# Tuning a nanobody against the antiterminator Rof

The target is the transcriptional antiterminator Rof from Gammaproteobacteria.

Target sequence: MNDDSYTPIDCGVHDQLELACMRGLAMRLTTESECLTGVPLTTRTSPERAEWLVFQLASGKREIRLDHIRKLEPLDGRQTSEPIVFAPQR

Starting nanobody, numbered sequentially along the chain: EVQLVESGGGLVQAGDSLRLSCTASGRTSRNRPMAWFRQAPGKEREFVSVILPLVAVTDYADSVRGRFSISADSAKNTVYLQMNSLKPEDTAVYYCAVARPGVRFTSRPPESYEHWGQGTQVTVSS

Modelled complex:
Amino acid sequence: MNDDSYTPIDCGVHDQLELACMRGLAMRLTTESECLTGVPLTTRTSPERAEWLVFQLASGKREIRLDHIRKLEPLDGRQTSEPIVFAPQR
Amino acid sequence: EVQLVESGGGLVQAGDSLRLSCTASGRTSRNRPMAWFRQAPGKEREFVSVILPLVAVTDYADSVRGRFSISADSAKNTVYLQMNSLKPEDTAVYYCAVARPGVRFTSRPPESYEHWGQGTQVTVSS
């Protein structure tokens, strides 16, 4: 039970994520188990107070819980903005 | 300079299918949305569909969702619009365009787009 509990992410990282959603650019999303490409759209909060990223893939929308995300980075290769690193320690 | 050329329009009957192509000449970024719009006589241009070619993310106007499909072939610098189950109300000149820099793929106003092609006529008879 406790291992599946939502751990809020750092508020500075959350601010960067919100900005990425406002920009709506193609990005690479890395989780503990997979790497996805698409567009960050918005966040939402579930009734259990966990936060989720709504991420648009070619195949459809996916929702990824924020505490499972390790990194979100631009795809354009120019590195005009820094990757957003989500990896909470502990 | 970027130039867009639409092709594939024509006269068809209701229920038929048609495939439009939009080929870009010159430099375009795959990280900029490309969209189809249409304009019926006496009406303003209206959004039809959009693709972000770099990641193949798409969206559609409600009036065409489920009937039209947008895709891209980056090797040919071409975006396609597959139009199925055509209706007389789909009759219009179809245009393709590239979103201005920094515009999100969810943006629908024509003012967010540039490099408009000359258009291709689609006529659907009943």

Every structure and every verdict on binding here comes from computation, and none from experiment.

## Step 1: L52->F and V57->T

This variant is built from the starting design, our first incumbent, and is predicted to be a much weaker binder. Both substitutions fall in CDR2, where L52 rests against the target's A26 and V57 against its Q56 and L57. The variant has no reliable docked position, so its contacts cannot be read. Phenylalanine adds bulk and threonine puts a hydroxyl in place of a methyl, and either could upset a close nonpolar fit.

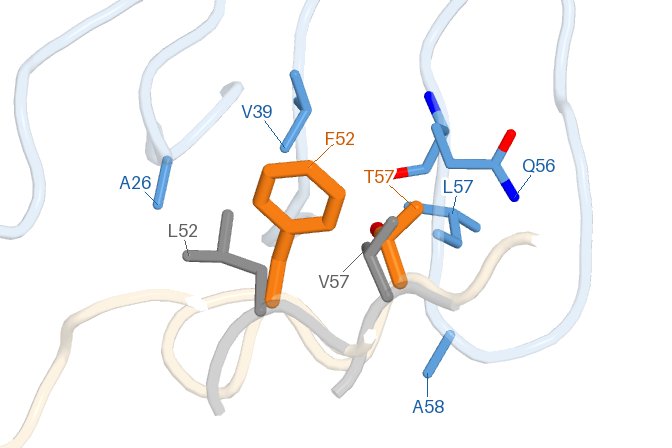
L52->F and V57->T, overlaid on the earlier pose near A26, V39, Q56 and L57, with old side chains gray, new ones orange and target residues blue. Dashes in these pictures mark polar contacts in a single prediction; the text goes by what most predictions agree on, which may be fewer bonds.

## Step 2: V57->P, R104->Q and F105->P

The predicted consequence of these substitutions is greatly weakened binding. In the incumbent's CDR3, R104 hydrogen-bonds to the backbone of the target's C21 and lies against M22 and R23, while F105 covers the target's V39 and L41. The variant finds no dependable pose. It loses a charge and an aromatic ring, and proline restricts the backbone in both CDR2 and CDR3, so no single cause can be picked out.

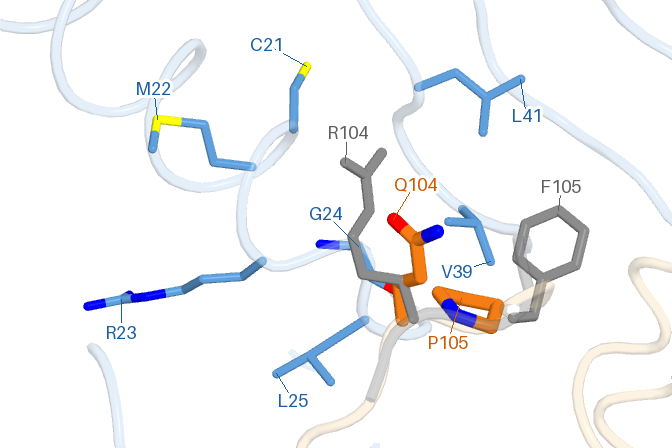
R104->Q and F105->P, overlaid on the earlier pose beside the target's C21, M22, R23, V39 and L41.

## Step 3: R104->E

Checked in silico, R104->E looks like a major downgrade. The model can no longer place the nanobody with confidence, and here a lone substitution is responsible. Arginine's long side chain can lie along the target's M22 and donate hydrogen bonds to backbone carbonyls such as that of C21. Glutamate is shorter and normally only accepts hydrogen bonds, which may be why it fails despite the target's positive R23 nearby.

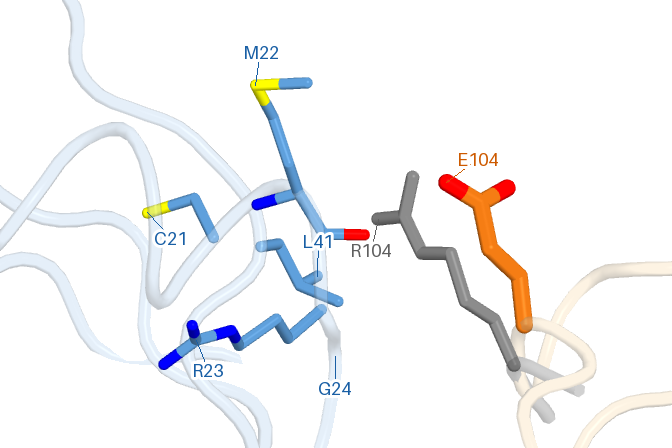
R104->E, overlaid on the earlier pose next to the target's C21, M22, R23 and L41.

## Step 4: L52->V and L54->P

In this model, the pair appears to leave the nanobody worse at binding the target. The incumbent's L52 and L54 touch the target's A26 and L75, respectively, whereas the variant's placement is uncertain. Both replacements have less reach than leucine, and proline may also reshape CDR2. The starting design remains the incumbent.

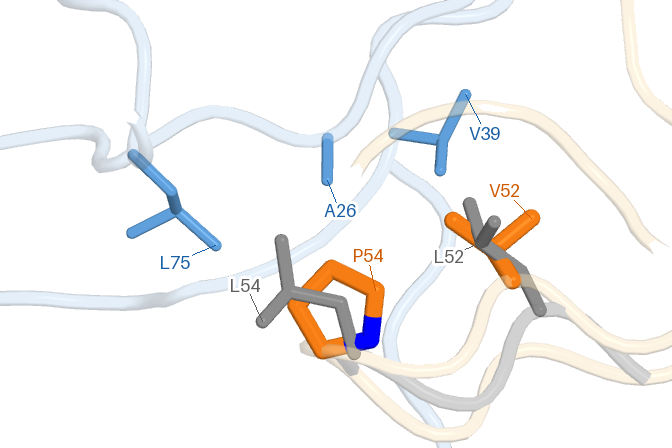
L52->V and L54->P, with the target's A26, V39 and L75.

## Step 5: V103->T and S112->Y

In this variant, the predicted association with the target is stronger than in the incumbent. Neither CDR3 position makes a consistent contact with Rof before or after, so the contacts do not explain the gain. An effect on loop shape is possible, but we cannot assign it to either residue. Both substitutions are carried forward.

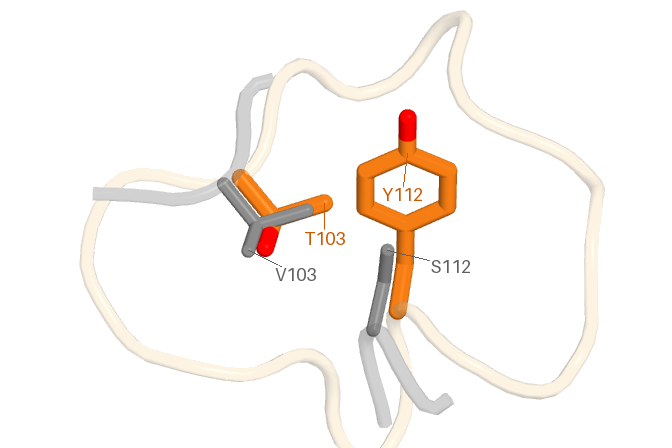
V103->T and S112->Y, with no target residue close enough to be drawn.

## Step 6: T28->I, N31->Q and P33->R

With these CDR1 substitutions in place, predicted binding is stronger than for the incumbent. The binder's N31 only grazes the target's L25, A26 and Q79, but Q31 settles against L25, A26 and D76 and hydrogen-bonds to the A26 backbone. R33 brushes the target's G24, while position 28 still has no regular contact.

The other loops adjust too. The binder's L52 now lies against both A26 and V39, and its R104 gains a backbone-to-backbone hydrogen bond with M22. Meanwhile, its V55 loses the target's T37 and G38, and its F105 loses a contact with Q56. The new bond at position 31 is an appealing explanation, but the substitutions share the credit, and all are kept.

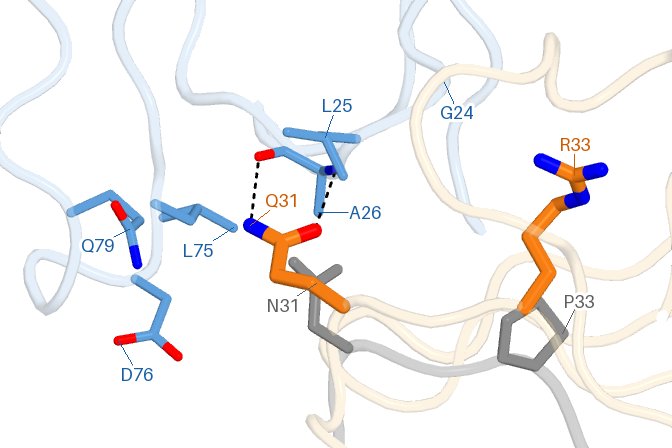
N31->Q and P33->R beside the target's G24, L25, A26 and D76.

## Step 7: R104->N

Built from the updated incumbent, the R104->N variant is predicted to be by far the weaker binder. The binder's R104 now lies against M22, pairs backbones with it, and hydrogen-bonds to the backbone of the target's L41. With asparagine, no convincing pose emerges. Asparagine can donate hydrogen bonds, so that ability alone is apparently insufficient: arginine's reach, charge or both probably matter. R104 stays.

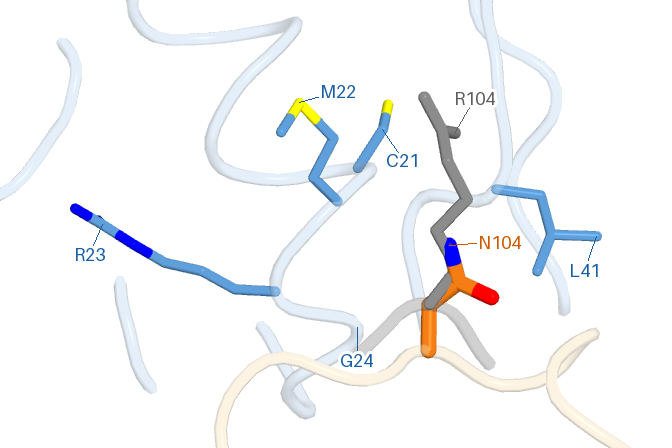
R104->N near the target's C21, M22, R23 and L41.

## Step 8: V55->F and A56->I

The computed consequence of this pair is sharply weakened binding. In the incumbent's CDR2, V55 sits against the target's A26, and A56 just reaches the target's A58. Both replacements are larger, and the variant does not dock reliably. This stretch may have little spare room, although we cannot tell which side chain is the problem.

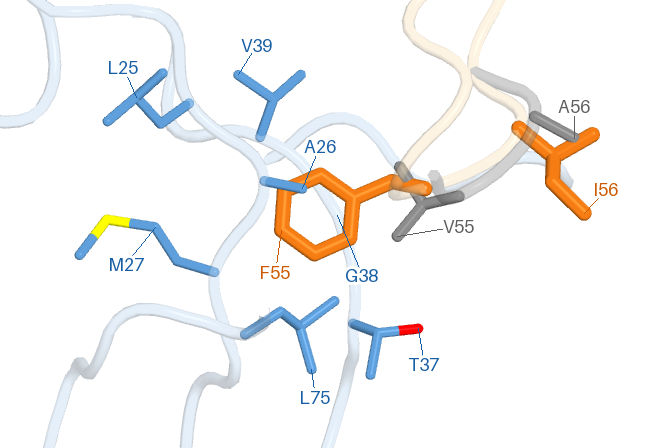
V55->F and A56->I, overlaid on the earlier pose near the target's A26, T37, G38 and V39.

## Step 9: G102->Y, T103->Y and R104->L

Checked in silico, this CDR3 trio looks like a large downgrade. In the incumbent, G102 skims the target's M22 and R23, and both T103 and R104 form backbone hydrogen bonds with M22. In the variant, Y102 makes no lasting contact, Y103 only brushes M22, R23 and G24, and L104 hardly reaches M22. The backbone pairing is gone, as is the bond to the target's L41.

Elsewhere, the binder's R33 gains a hydrogen bond to the G24 backbone and its V57 picks up V39, evidently without compensating. Backbone bonds need precise loop geometry, so side-chain changes can break them indirectly.

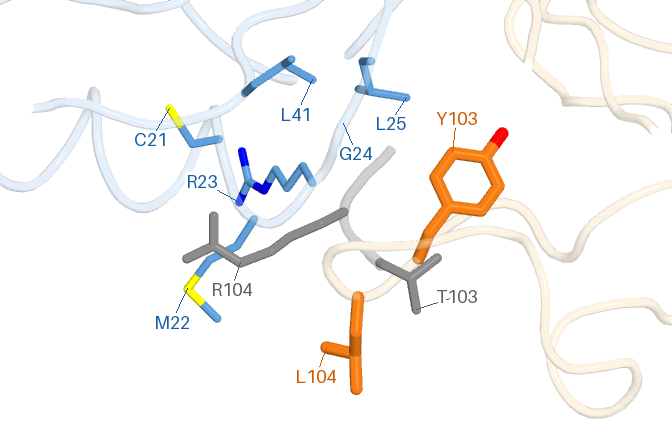
T103->Y and R104->L alongside the target's M22, R23, G24 and L41.

## Step 10: R33->K and L52->M

In this model, these conservative substitutions appear to make the nanobody a worse binder. K33 loses arginine's light touch on the target's G24. M52 keeps the contact with V39 but trades A26 for L25, and the binder's V57 also reaches V39. Such modest shifts do not clearly explain the loss, though flexible methionine may fit less snugly than a branched side chain. The incumbent stands.

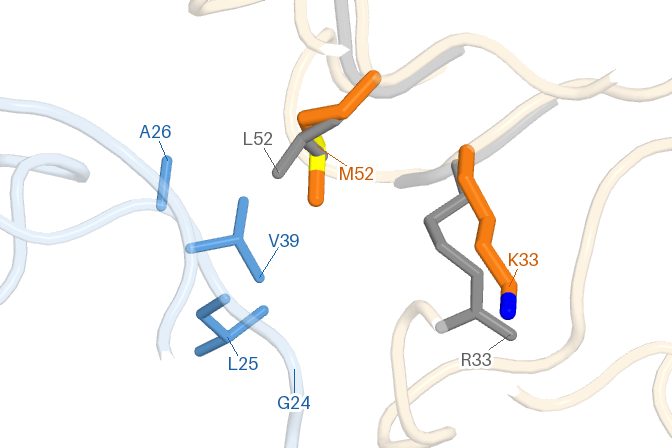
R33->K and L52->M, with the target's G24, L25, A26 and V39.

## Step 11: Q31->L

In the Q31->L variant, the modelled hold on the target is far weaker than in the incumbent. Q31 lies against the target's L25, A26 and D76 and hydrogen-bonds to the A26 backbone, while the leucine variant has no trustworthy pose. Leucine is similar in size but has no amide. Since nothing else changes, this is good evidence that the site favors a hydrogen-bonding side chain, despite its partly nonpolar surroundings.

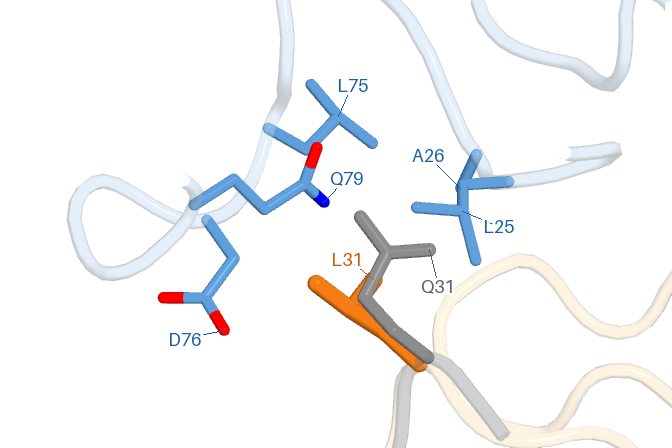
Q31->L beside the target's L25, A26, D76 and Q79.

## Step 12: L52->W, G102->R and F105->Y

With these substitutions in place, expected binding is much weaker than for the incumbent. The model cannot settle on a pose, so we reason from the old contacts. Tryptophan may crowd the target's A26 and V39, where L52 fits. R102 brings positive charge near the target's R23, and Y105 adds a hydroxyl to a ring that rests on nonpolar V39 and L41. Any of these could contribute.

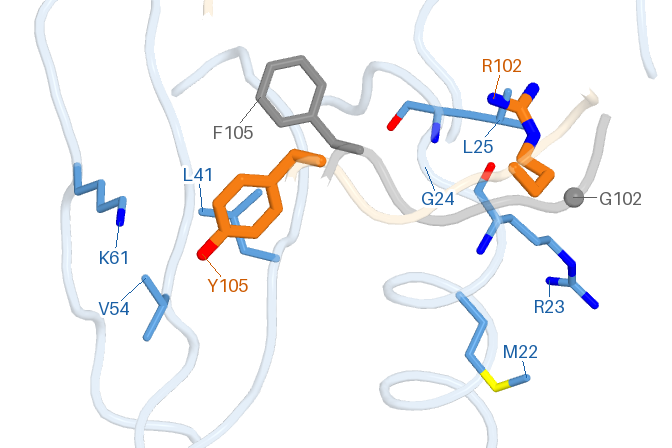
G102->R and F105->Y, overlaid on the earlier pose near the target's M22, R23 and L41.

## Step 13: G102->D

Made from the same incumbent, the G102->D variant is predicted to be the stronger binder. Like glycine, aspartate only skims the target's M22 and R23, so no new contact accounts for the gain. Its negative charge may complement R23 at a distance, although no salt bridge appears, or it may steady CDR3 by replacing a flexible glycine. D102 joins the incumbent.

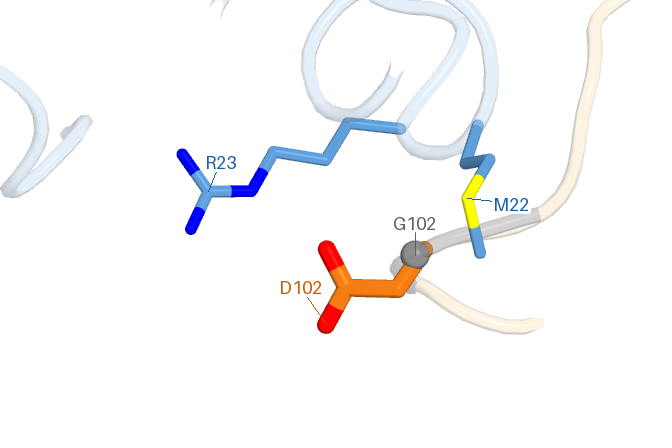
G102->D next to the target's M22 and R23.

## Step 14: Q31->N and L52->I

The predicted consequence of this pair is strengthened binding. Position 31 returns to its original asparagine, which now matches glutamine in lying against the target's L25 and A26 and hydrogen-bonding to the A26 backbone. Glutamine's extra length is thus unnecessary in this background, perhaps because other substitutions have repositioned the loop.

At position 52, the incumbent's leucine touches A26, whereas isoleucine leans on V39. The binder's V57 also gains the target's V39 and A58. Better CDR2 packing is a plausible reason for the improvement, though neither substitution is tested alone. Both are carried forward.

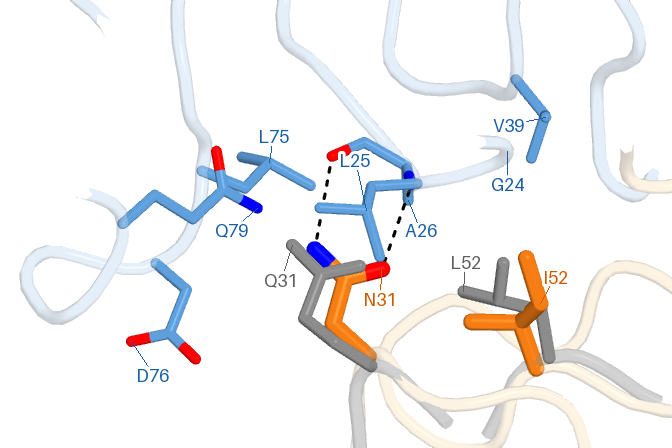
Q31->N and L52->I, with the target's L25, A26 and V39.

## Step 15: S29->N, N31->G and V55->I

Checked in silico, this combination looks like a severe downgrade. N29 turns serine's faint contact with the target's D76 into a hydrogen bond, but G31 gives up the packing on L25 and A26 and the bond to the A26 backbone. I55 keeps A26 and exchanges T37 for G38.

Further away, the binder's V57 loses V39 and A58 and its T103 loses the backbone bond to M22, though its F105 gains the target's Q56. Removing the amide at position 31 is a likely contributor, consistent with step 11. None of these substitutions is kept.

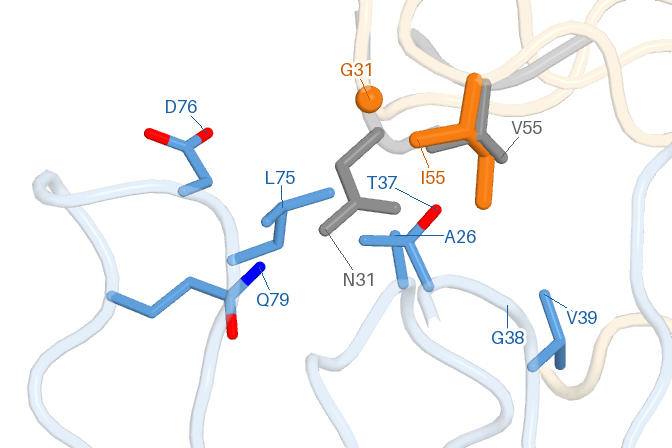
N31->G and V55->I near the target's A26, T37, G38 and D76.

## Step 16: A56->V and R104->W

In this model, the pair appears to leave the nanobody far worse at binding. V56, like alanine, only grazes the target's A58, and the binder's neighboring V57 loses its contact there. W104 still lies against M22 but lacks arginine's hydrogen bonds to the M22 and L41 backbones. Given the other results at position 104, losing arginine is the likelier cause, and the incumbent is retained.

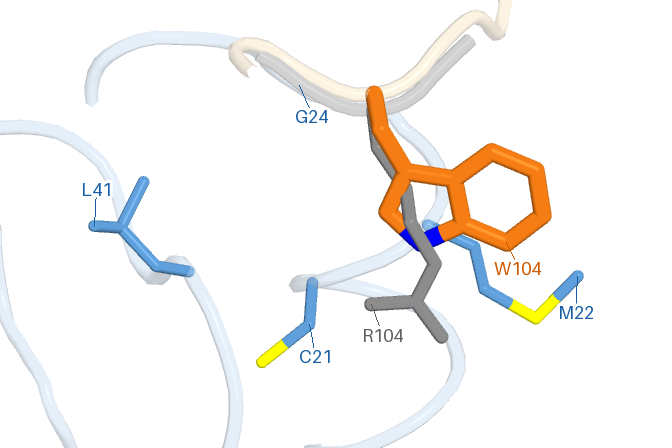
R104->W beside the target's C21, M22, G24 and L41.

## The resulting design

The best design overall comes from step 14. It has a confidently modelled interface and is predicted to bind far better than the start, from which it differs by T28->I, P33->R, L52->I, G102->D, V103->T and S112->Y.

Final sequence: EVQLVESGGGLVQAGDSLRLSCTASGRISRNRRMAWFRQAPGKEREFVSVIIPLVAVTDYADSVRGRFSISADSAKNTVYLQMNSLKPEDTAVYYCAVARPDTRFTSRPPEYYEHWGQGTQVTVSS

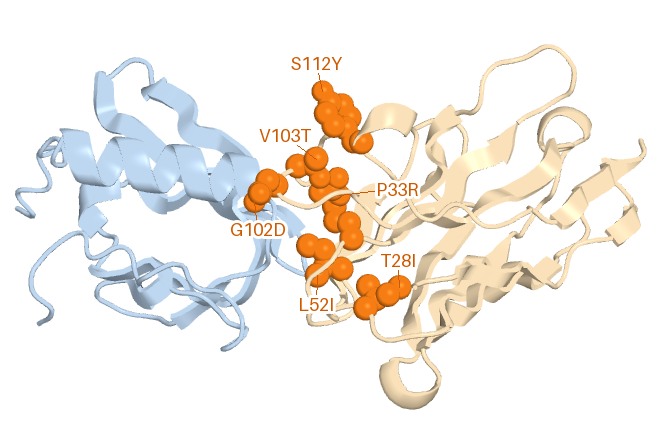
The whole final complex, with the target pale blue, the binder pale orange and the side chains that differ from the start as orange spheres.

## What Rof wants from a binder

The predictions favor hydrogen bonds to the target's backbone, supported by compact nonpolar packing. Binder position 104 favors arginine, which lies against the helical M22 and bonds to the backbones of M22 and L41, with T103 also pairing with M22. Position 31 favors an amide, asparagine or glutamine, against the target's L25–A26 loop. Single substitutions support both preferences, as well as aspartate over glycine at position 102, near the target's R23.

The packing comes from the binder's I52 on V39, L54 on L75, V55 on A26 and T37, V57 on V39 and Q56–A58, and F105 on V39 and L41. The models favor moderate aliphatic side chains at these CDR2 positions and phenylalanine at 105, though that evidence comes from combined substitutions. I28, R33 and Y112 arrive in favorable combinations but make little or no contact, so their individual value is unknown.

The predictions argue against replacing R104 or removing the amide at position 31. More tentatively, they disfavor aromatic bulk at binder positions 52, 55, 102 and 103, larger residues at 56, and proline at 54, 57 or 105.